Nanobody design against ribosomal protein uL6

The binder covers a surface of large ribosomal subunit protein uL6, from an Omnitrophica bacterium, that combines an exposed strand, hydrophobic side chains on helices, and charged loops. All structures and outcomes here are computed predictions, untested by experiment.

Target sequence: MSRIAKTPVVLPKDVKVNFDKVKINVEGPKGKLSMVLPADIALEHKGDQLFVNRLCDTKQARSNHGTTKRLIVNMCAGVSTGHRRDLEIQGVGFRAAVQGNKLVMNLGFSHPVEYEVPKEVKVVSAKPTEISIEGMDKALVGLVAAKIRGFKPPEPYKGKGIRYAGEVVKRKQGKQVTK

Starting nanobody: EVQLLESGGGLVQPGGSLRLSCAASGFLSDGDYLSWVRQAPGKGPEWVSGILLVSVITYYADSVQGRFTISRDNSKNTLYLQMNSLRAEDTAVYYCARSSLGSKSGYRDGGYFDSRGQGTLVTVSS

The two are predicted to dock like this:
């Protein structure tokens, strides 16, 4: 028994979808993404709207319904305009440079940190203290950003390290005032 | 420690279908990338398809796009590759491979992986 989704996915004008009972393909100006559909989810395409319906009323089907709908929205945005996370580097002498798909960072270690970014994302460094991660896969962009931040998370006294743009860094007081 | 075991290979005629399985033992995290890599006789490894666990987005090499489907079962410990419309050039040993974003990159090129099974042979021949 099919149930109509209450809030459909509104497809951007530059996005095409193709699906069957097994998978959905989403295509836009930035490329293509694919996802396998849960067995308890069915899709219905009407004009510029894509309805995500669950086929039964189990707890798993309700969870799959919400997750699948969110993933499709993110896929459509990803192939249309893309996803982006921005990072900032704090610290004297700390810097980043991009060499092709490799991010090379000087973070105060004995050697530069080299990280070859997955080919599904693009890394850009407009300034030596700024890193931007862009891609169609929102979760991958987020994981790459978290990985890069993890090479040198902000330390608690001077806040030196890599942070998300706009991240509030919790600092310990006292000692940082004298430096 | 993740251990991977491939199965489902065999001899099939051109145009036929096979479904490969990869049983994973041990812990898989959301940051793990699971993939199928193949190696034809006398050639280097070739990335075929992959899935990032956190997003469940699937990726395919151009050479298999539209013919192959990567998927996981609901338990999240078995990876599948459904291969349809098989061609002679699909003949290879197929490996299931795992990498994390915290190790080395290159998972689309058949490069470094944190874990790889012993492979299952697929032969496409009349």
């Amino acid at each position: 028994m099919s149930r109509i989704a209450k809030t459909p996915v509104v497809l951007p004008k530059d996005v095409k979808v193709n699906f069957d009972k097994v998978k959905i393909n989403v295509e836009g100006p930035k490329g293509k993404l694919s996802m396998v559909l849960p067995a308890d989810i069915a899709l219905e395409h009407k004009g510029d709207q894509l309805f995500v319906n669950r086929l039964c009323d189990t707890k798993q089907a309700r969870s799959n319904h919400g997750t699948t709908k969110r993933l499709i929205v993110n896929m459509c945005a990803g192939v249309s305009t893309g996803h982006r996370r921005d990072l900032e580097i704090q610290g004297v002498g700390f810097r980043a440079a991009v060499q092709g798909n490799k991010l090379v960072m000087n973070l105060g270690f004995s050697h530069p940190v080299e990280y070859e970014v997955p080919k599904e994302v693009k890394v850009v460094s407009a300034k030596p203290t700024e890193i931007s991660i862009e891609g169609m896969d929102k979760a991958l962009v987020g994981l790459v950003a978290a990985k890069i931040r993890g090479f040198k998370p902000p330390e608690p006294y001077k806040g030196k390290g890599i942070r998300y743009a706009g991240e509030v860094v919790k600092r310990k007081q006292g000692k940082q005032v004298t430096k | 420690e993740v251990q991977l075991l491939e199965s489902g290979g065999g001899l099939v005629q051109p145009g036929g279908s096979l479904r490969l399985s990869c049983a994973a033992s041990g812990f898989l995290s959301d940051g793990d990338y699971l993939s199928w890599v193949r190696q034809a006789p006398g050639k280097g490894p070739e990335w075929v398809s992959g899935i990032l666990l956190v997003s469940v987005i699937t990726y395919y090499a151009d050479s298999v796009q539209g013919r192959f489907t990567i998927s996981r079962d609901n338990s999240k410990n078995t990876l599948y590759l459904q291969m349809n419309s098989l061609r002679a050039e699909d003949t290879a040993v197929y490996y299931c491979a795992r990498s994390s974003l915290g190790s080395k990159s290159g998972y689309r090129d058949g490069g470094y992986f944190d874990s790889r099974g012993q492979g299952t042979l697929v032969t496409v021949s009349s």

Numbering is sequential along each chain and follows no antibody scheme. At the start, the binder's CDR2 loop lies along target L33 to M35 and reaches target D137 and L140, while CDR3 meets the target loop from P118 to E120. Every edit is made in the incumbent, the best binder design so far.

1. The first candidate changes L to P at position 52, V to I at 54, S to T at 103 and K to R at 104. In CDR2, L52 rests on target L140 and V54 on target A139 and L143; the two CDR3 residues have no stable contact. Engineered into the starting design, these edits greatly tighten predicted binding, and all are kept. I54 retains its partners, P52 grazes target D137 and L140, and T103 and R104 graze target E116. Binder Y33 gains a hydrogen bond to target E120, and the binder L101 backbone one to target K147. The loops may settle more favorably, but no single edit can be credited.

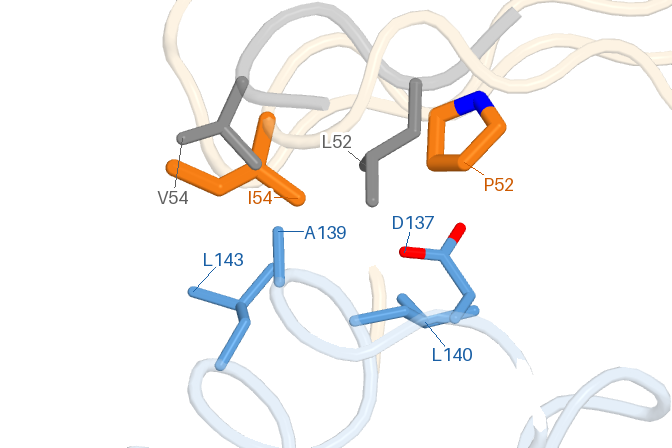
V to I at 54 and L to P at 52 beside target D137, A139, L140 and L143, with old side chains gray, new ones orange and target residues blue. In every panel, a dashed line is a polar contact in that particular model; a bond that most other predictions lack is treated as absent in the text.

2. The edit is I to E at position 57, where the CDR2 isoleucine nestles against target L33, M75 and D137. Introduced into the incumbent, it produces a large loss in predicted binding and is dropped. No reliable pose emerges. A carboxylate is probably costly to bury beside hydrophobic side chains and another acid.

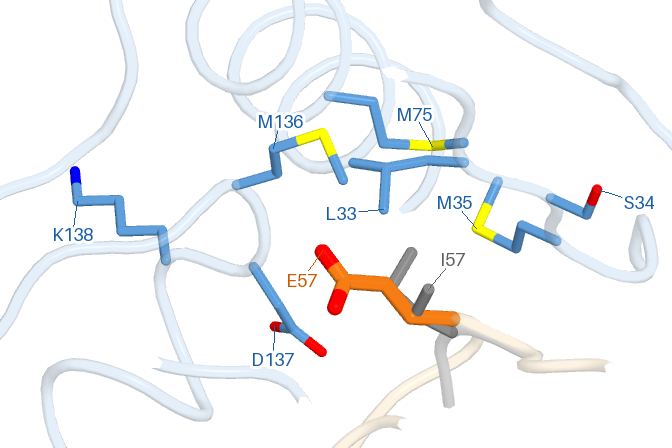
I to E at 57, overlaid on the earlier pose, near target L33, M75 and D137.

3. This candidate changes G to Y at position 31, S to Y at 55, Y to H at 59 and S to N at 105. Binder G31 skims target L143 and K147, while S55 and Y59 hydrogen-bond to target D137. Y59 also leans on target E120, and S105 on target E116. Should these edits be adopted, the target is expected to be held far more weakly, so the incumbent stays. The binder cannot be placed confidently. Crowding or lost bonds to target D137 could be responsible.

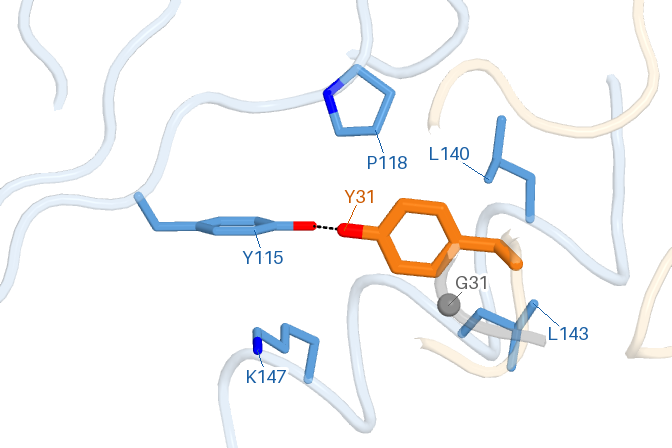
G to Y at 31 near target P118, L143 and K147.

4. The edits are S to I at position 55 and R to Q at 108. Binder S55 bonds to target D137, and R108 in CDR3 lies against target K119. Engineered into the incumbent, the pair sharply loosens modelled binding and is discarded. The pose is uncertain. Isoleucine lacks serine's hydroxyl and glutamine lacks arginine's charge; either loss may matter.

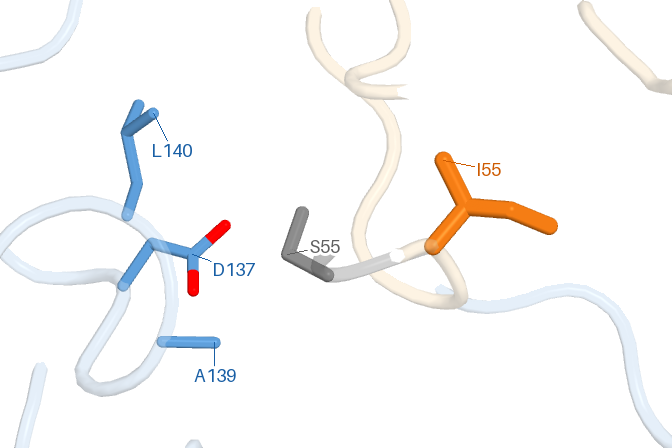
S to I at 55 near target D137, A139 and L140.

5. Y to D at position 59 replaces the CDR2 tyrosine that contacts target E120 and bonds to target D137. Introduced alone, it produces a steep loss in computed binding and is rejected. No dependable pose results. Aspartate likely gives up the ring's packing while placing negative charge near two acids.

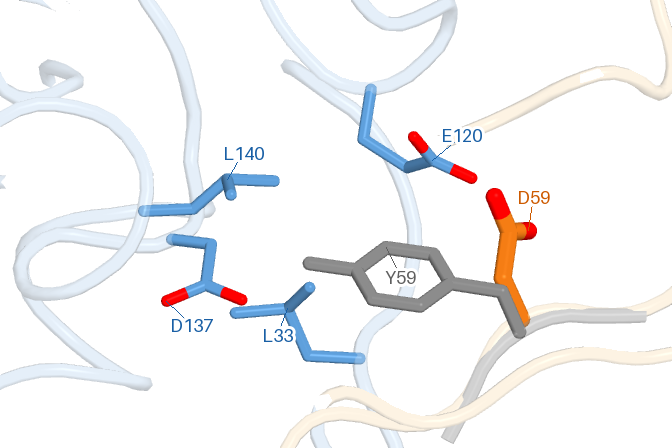
Y to D at 59, overlaid on the earlier pose, near target E120 and D137.

6. S to T at position 100 adds a methyl group to a CDR3 residue with no lasting target contact. With this edit adopted, the target is predicted to be held more tightly, and the candidate becomes the incumbent. T100 makes no lasting contact either. Binder Y107 gains a hydrogen bond to the target K119 backbone and packing against target E120, while binder L101 leaves target L140, L143 and K147. The branched side chain may act indirectly by reshaping CDR3.

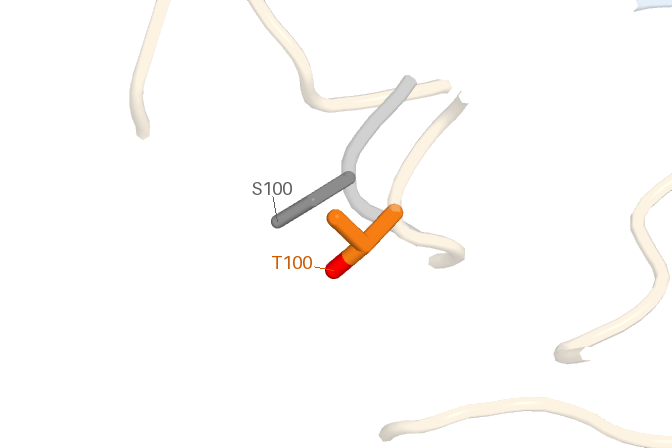
S to T at 100, with no target residue close enough to draw.

7. R to Y at position 108 replaces an arginine that lies against target K119 and forms a salt bridge with target E120. Engineered into the incumbent, it loosens predicted binding and is not kept. Y108 only brushes target N101 and E116, and binder G102 loses its backbone bond to target E116. New packing by binder W47 and Y59 apparently cannot make up for that bond and the salt bridge.

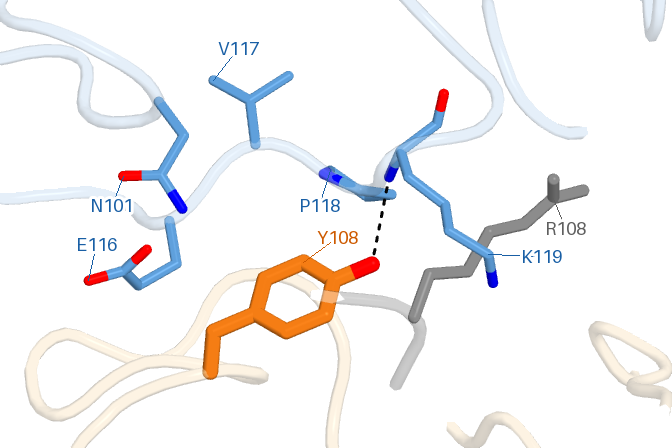
R to Y at 108, with the old binder overlaid on the new pose, near target N101, E116 and K119.

8. This candidate changes I to V at position 54, T to L at 103, Y to R at 107 and R to Y at 108. Binder I54 covers target A139, L140 and L143, and T103 grazes target E116. Y107 and R108 grip the target loop from P118 to E120. Introduced together, the edits produce a loss in modelled binding and are set aside. V54 keeps the same partners, but none of the three new CDR3 residues holds a contact, which points to CDR3 as the likely cause.

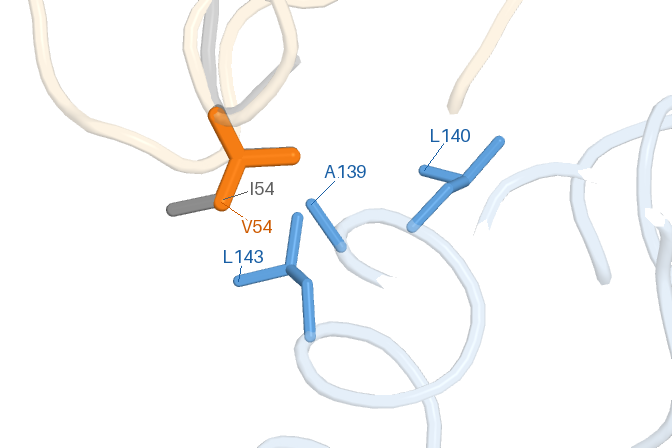
I to V at 54 near target A139, L140 and L143.

9. R to N at position 108 puts a short, neutral amide in place of the arginine that reaches target K119 and E120. Should it be adopted, the target is expected to be held much more weakly, so arginine stays. N108 has no stable partner, and binder Y107 loses its contacts with target P118 and the K119 backbone. Arginine probably supplies reach and charge while steadying its neighbor.

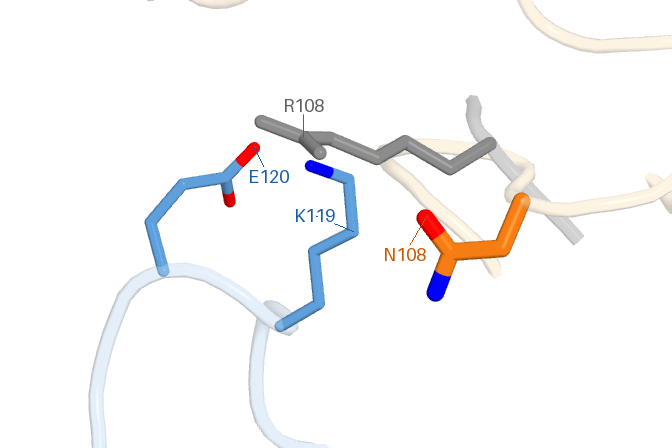
R to N at 108 near target K119 and E120.

10. The edits are I to A at position 54 and Y to D at 112. Binder I54 sits on target A139, L140 and L143, whereas Y112 in CDR3 has no persistent contact. Engineered into the incumbent, they tighten computed binding, and both are carried forward. A54 touches only target L143, D112 finds no partner, and binder Y107 shifts its packing from target P118 to K119. These contacts do not readily explain the gain, and neither edit is tested alone.

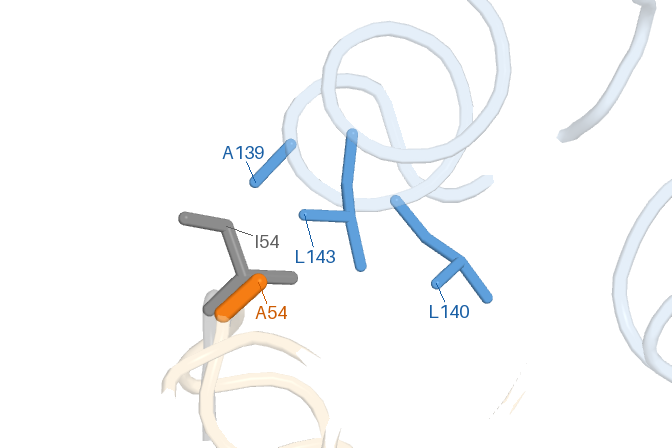
I to A at 54 near target A139, L140 and L143.

11. This candidate changes D to W at position 30 and R to F at 108. D30 in CDR1 skims target L143, and R108 pairs with target E120. Introduced into the incumbent, the edits produce a large predicted loss in binding and are dropped. The binder takes a different pose, with W30 against target V36, L37, P38 and T67, and F108 against target K147. The aromatic contacts seem a poor substitute for the earlier arrangement.

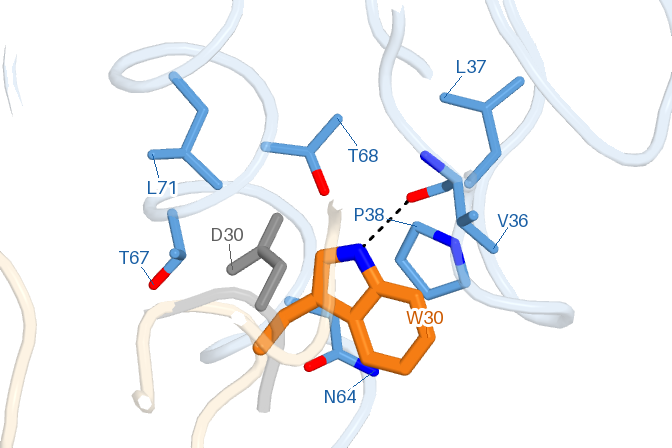
D to W at 30, with the old binder overlaid on the new pose, near target V36, L37, P38 and T67.

12. The edits are G to L at position 31, Y to F at 33, T to D at 103 and R to Y at 108. Binder G31 lightly touches target L143, and T103 target E116. Y33 hydrogen-bonds to target E120, the salt bridge partner of R108. Should the set be adopted, the predicted hold on the target will be far weaker, so the incumbent stands. No trustworthy pose appears. Removing two polar partners of target E120 is a plausible cause, though the other edits may contribute.

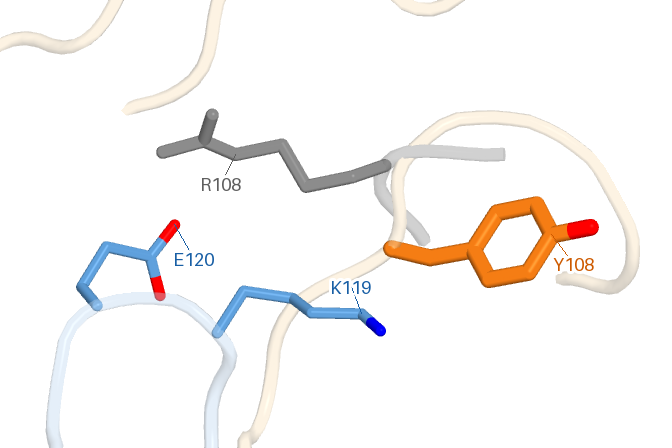
R to Y at 108, overlaid on the earlier pose, near target K119 and E120.

13. This candidate changes P to M at position 52, which rests on target L140, and R to K at 108, which engages target K119 and E120. Engineered into the incumbent, the pair greatly loosens modelled binding and is rejected. M52 still meets target L140, but K108 holds no contact. Binder Y33 lets go of target E120, and binder G102 loses its bond to target E116. Positive charge alone may be insufficient at 108, although replacing proline could also shift the loops.

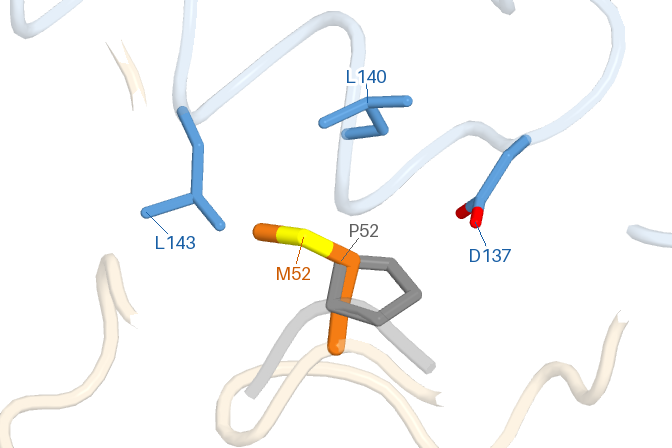
P to M at 52 near target D137, L140 and L143.

14. The edits are G to E at position 31, which grazes target L143, and Y to R at 59, which contacts target E120 and D137. Introduced together, they produce a large loss in computed binding and are discarded. Yet E31 forms a salt bridge with target K147, and R59 with target E120 and D137. Meanwhile binder P52 leaves target L140, and Y107 and R108 lose contacts with target K119. The new charge pairs may not repay these losses and the cost of shedding water.

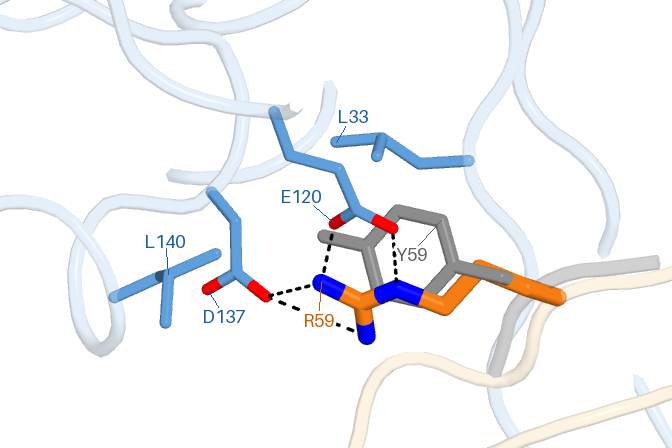
Y to R at 59 near target E120, D137 and L140.

15. This candidate changes Y to N at position 33 and T to Y at 58. Binder Y33 touches and bonds to target E120, while T58 bonds to the target S34 backbone through both its backbone and its side chain. Should both be adopted, the target is predicted to be held far more weakly, so neither is kept. The pose is unresolved. Asparagine may fall short of target E120, and a bulky tyrosine may disturb the strand pairing.

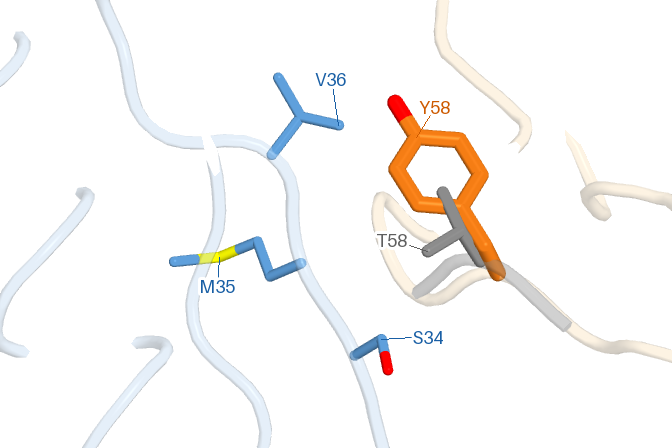
T to Y at 58 near target S34, M35 and V36.

The best design overall is candidate 10, predicted to bind far better than the start. It carries L to P at position 52, V to A at 54, S to T at 100, S to T at 103, K to R at 104 and Y to D at 112.

Final sequence: EVQLLESGGGLVQPGGSLRLSCAASGFLSDGDYLSWVRQAPGKGPEWVSGIPLASVITYYADSVQGRFTISRDNSKNTLYLQMNSLRAEDTAVYYCARSTLGTRSGYRDGGDFDSRGQGTLVTVSS

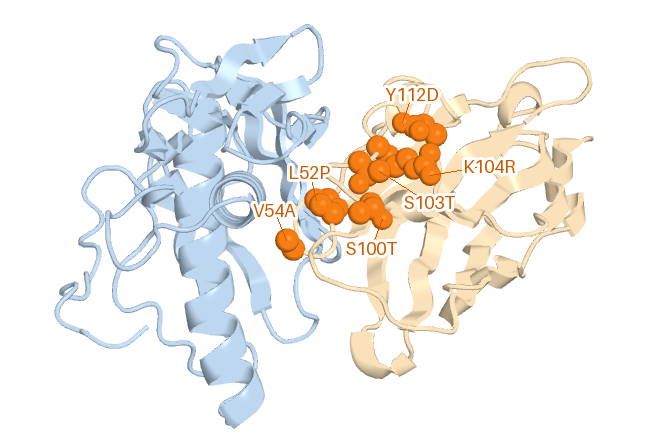
The final complex, with the target pale blue, the binder pale orange and side chains that differ from the start as orange spheres.

Against this target, the predictions favor a CDR2 that pairs with target S34 through T58 and sets hydrophobic V56 and I57 against target L33, M35, L71 and M75. They favor hydroxyl donors, S55 and Y59, for target D137, and they surround target E120 with binder Y33, Y59, Y107 and R108. Single edits most directly support isoleucine at 57, tyrosine at 59, arginine at 108 and, away from the contact surface, threonine at 100. The other preferences, including compact proline and alanine at 52 and 54 beside target L140 and L143, rest on contacts and combined edits. The predictions argue against acids at 57 or 59, against replacing R108, and against trading established packing for extra salt bridges.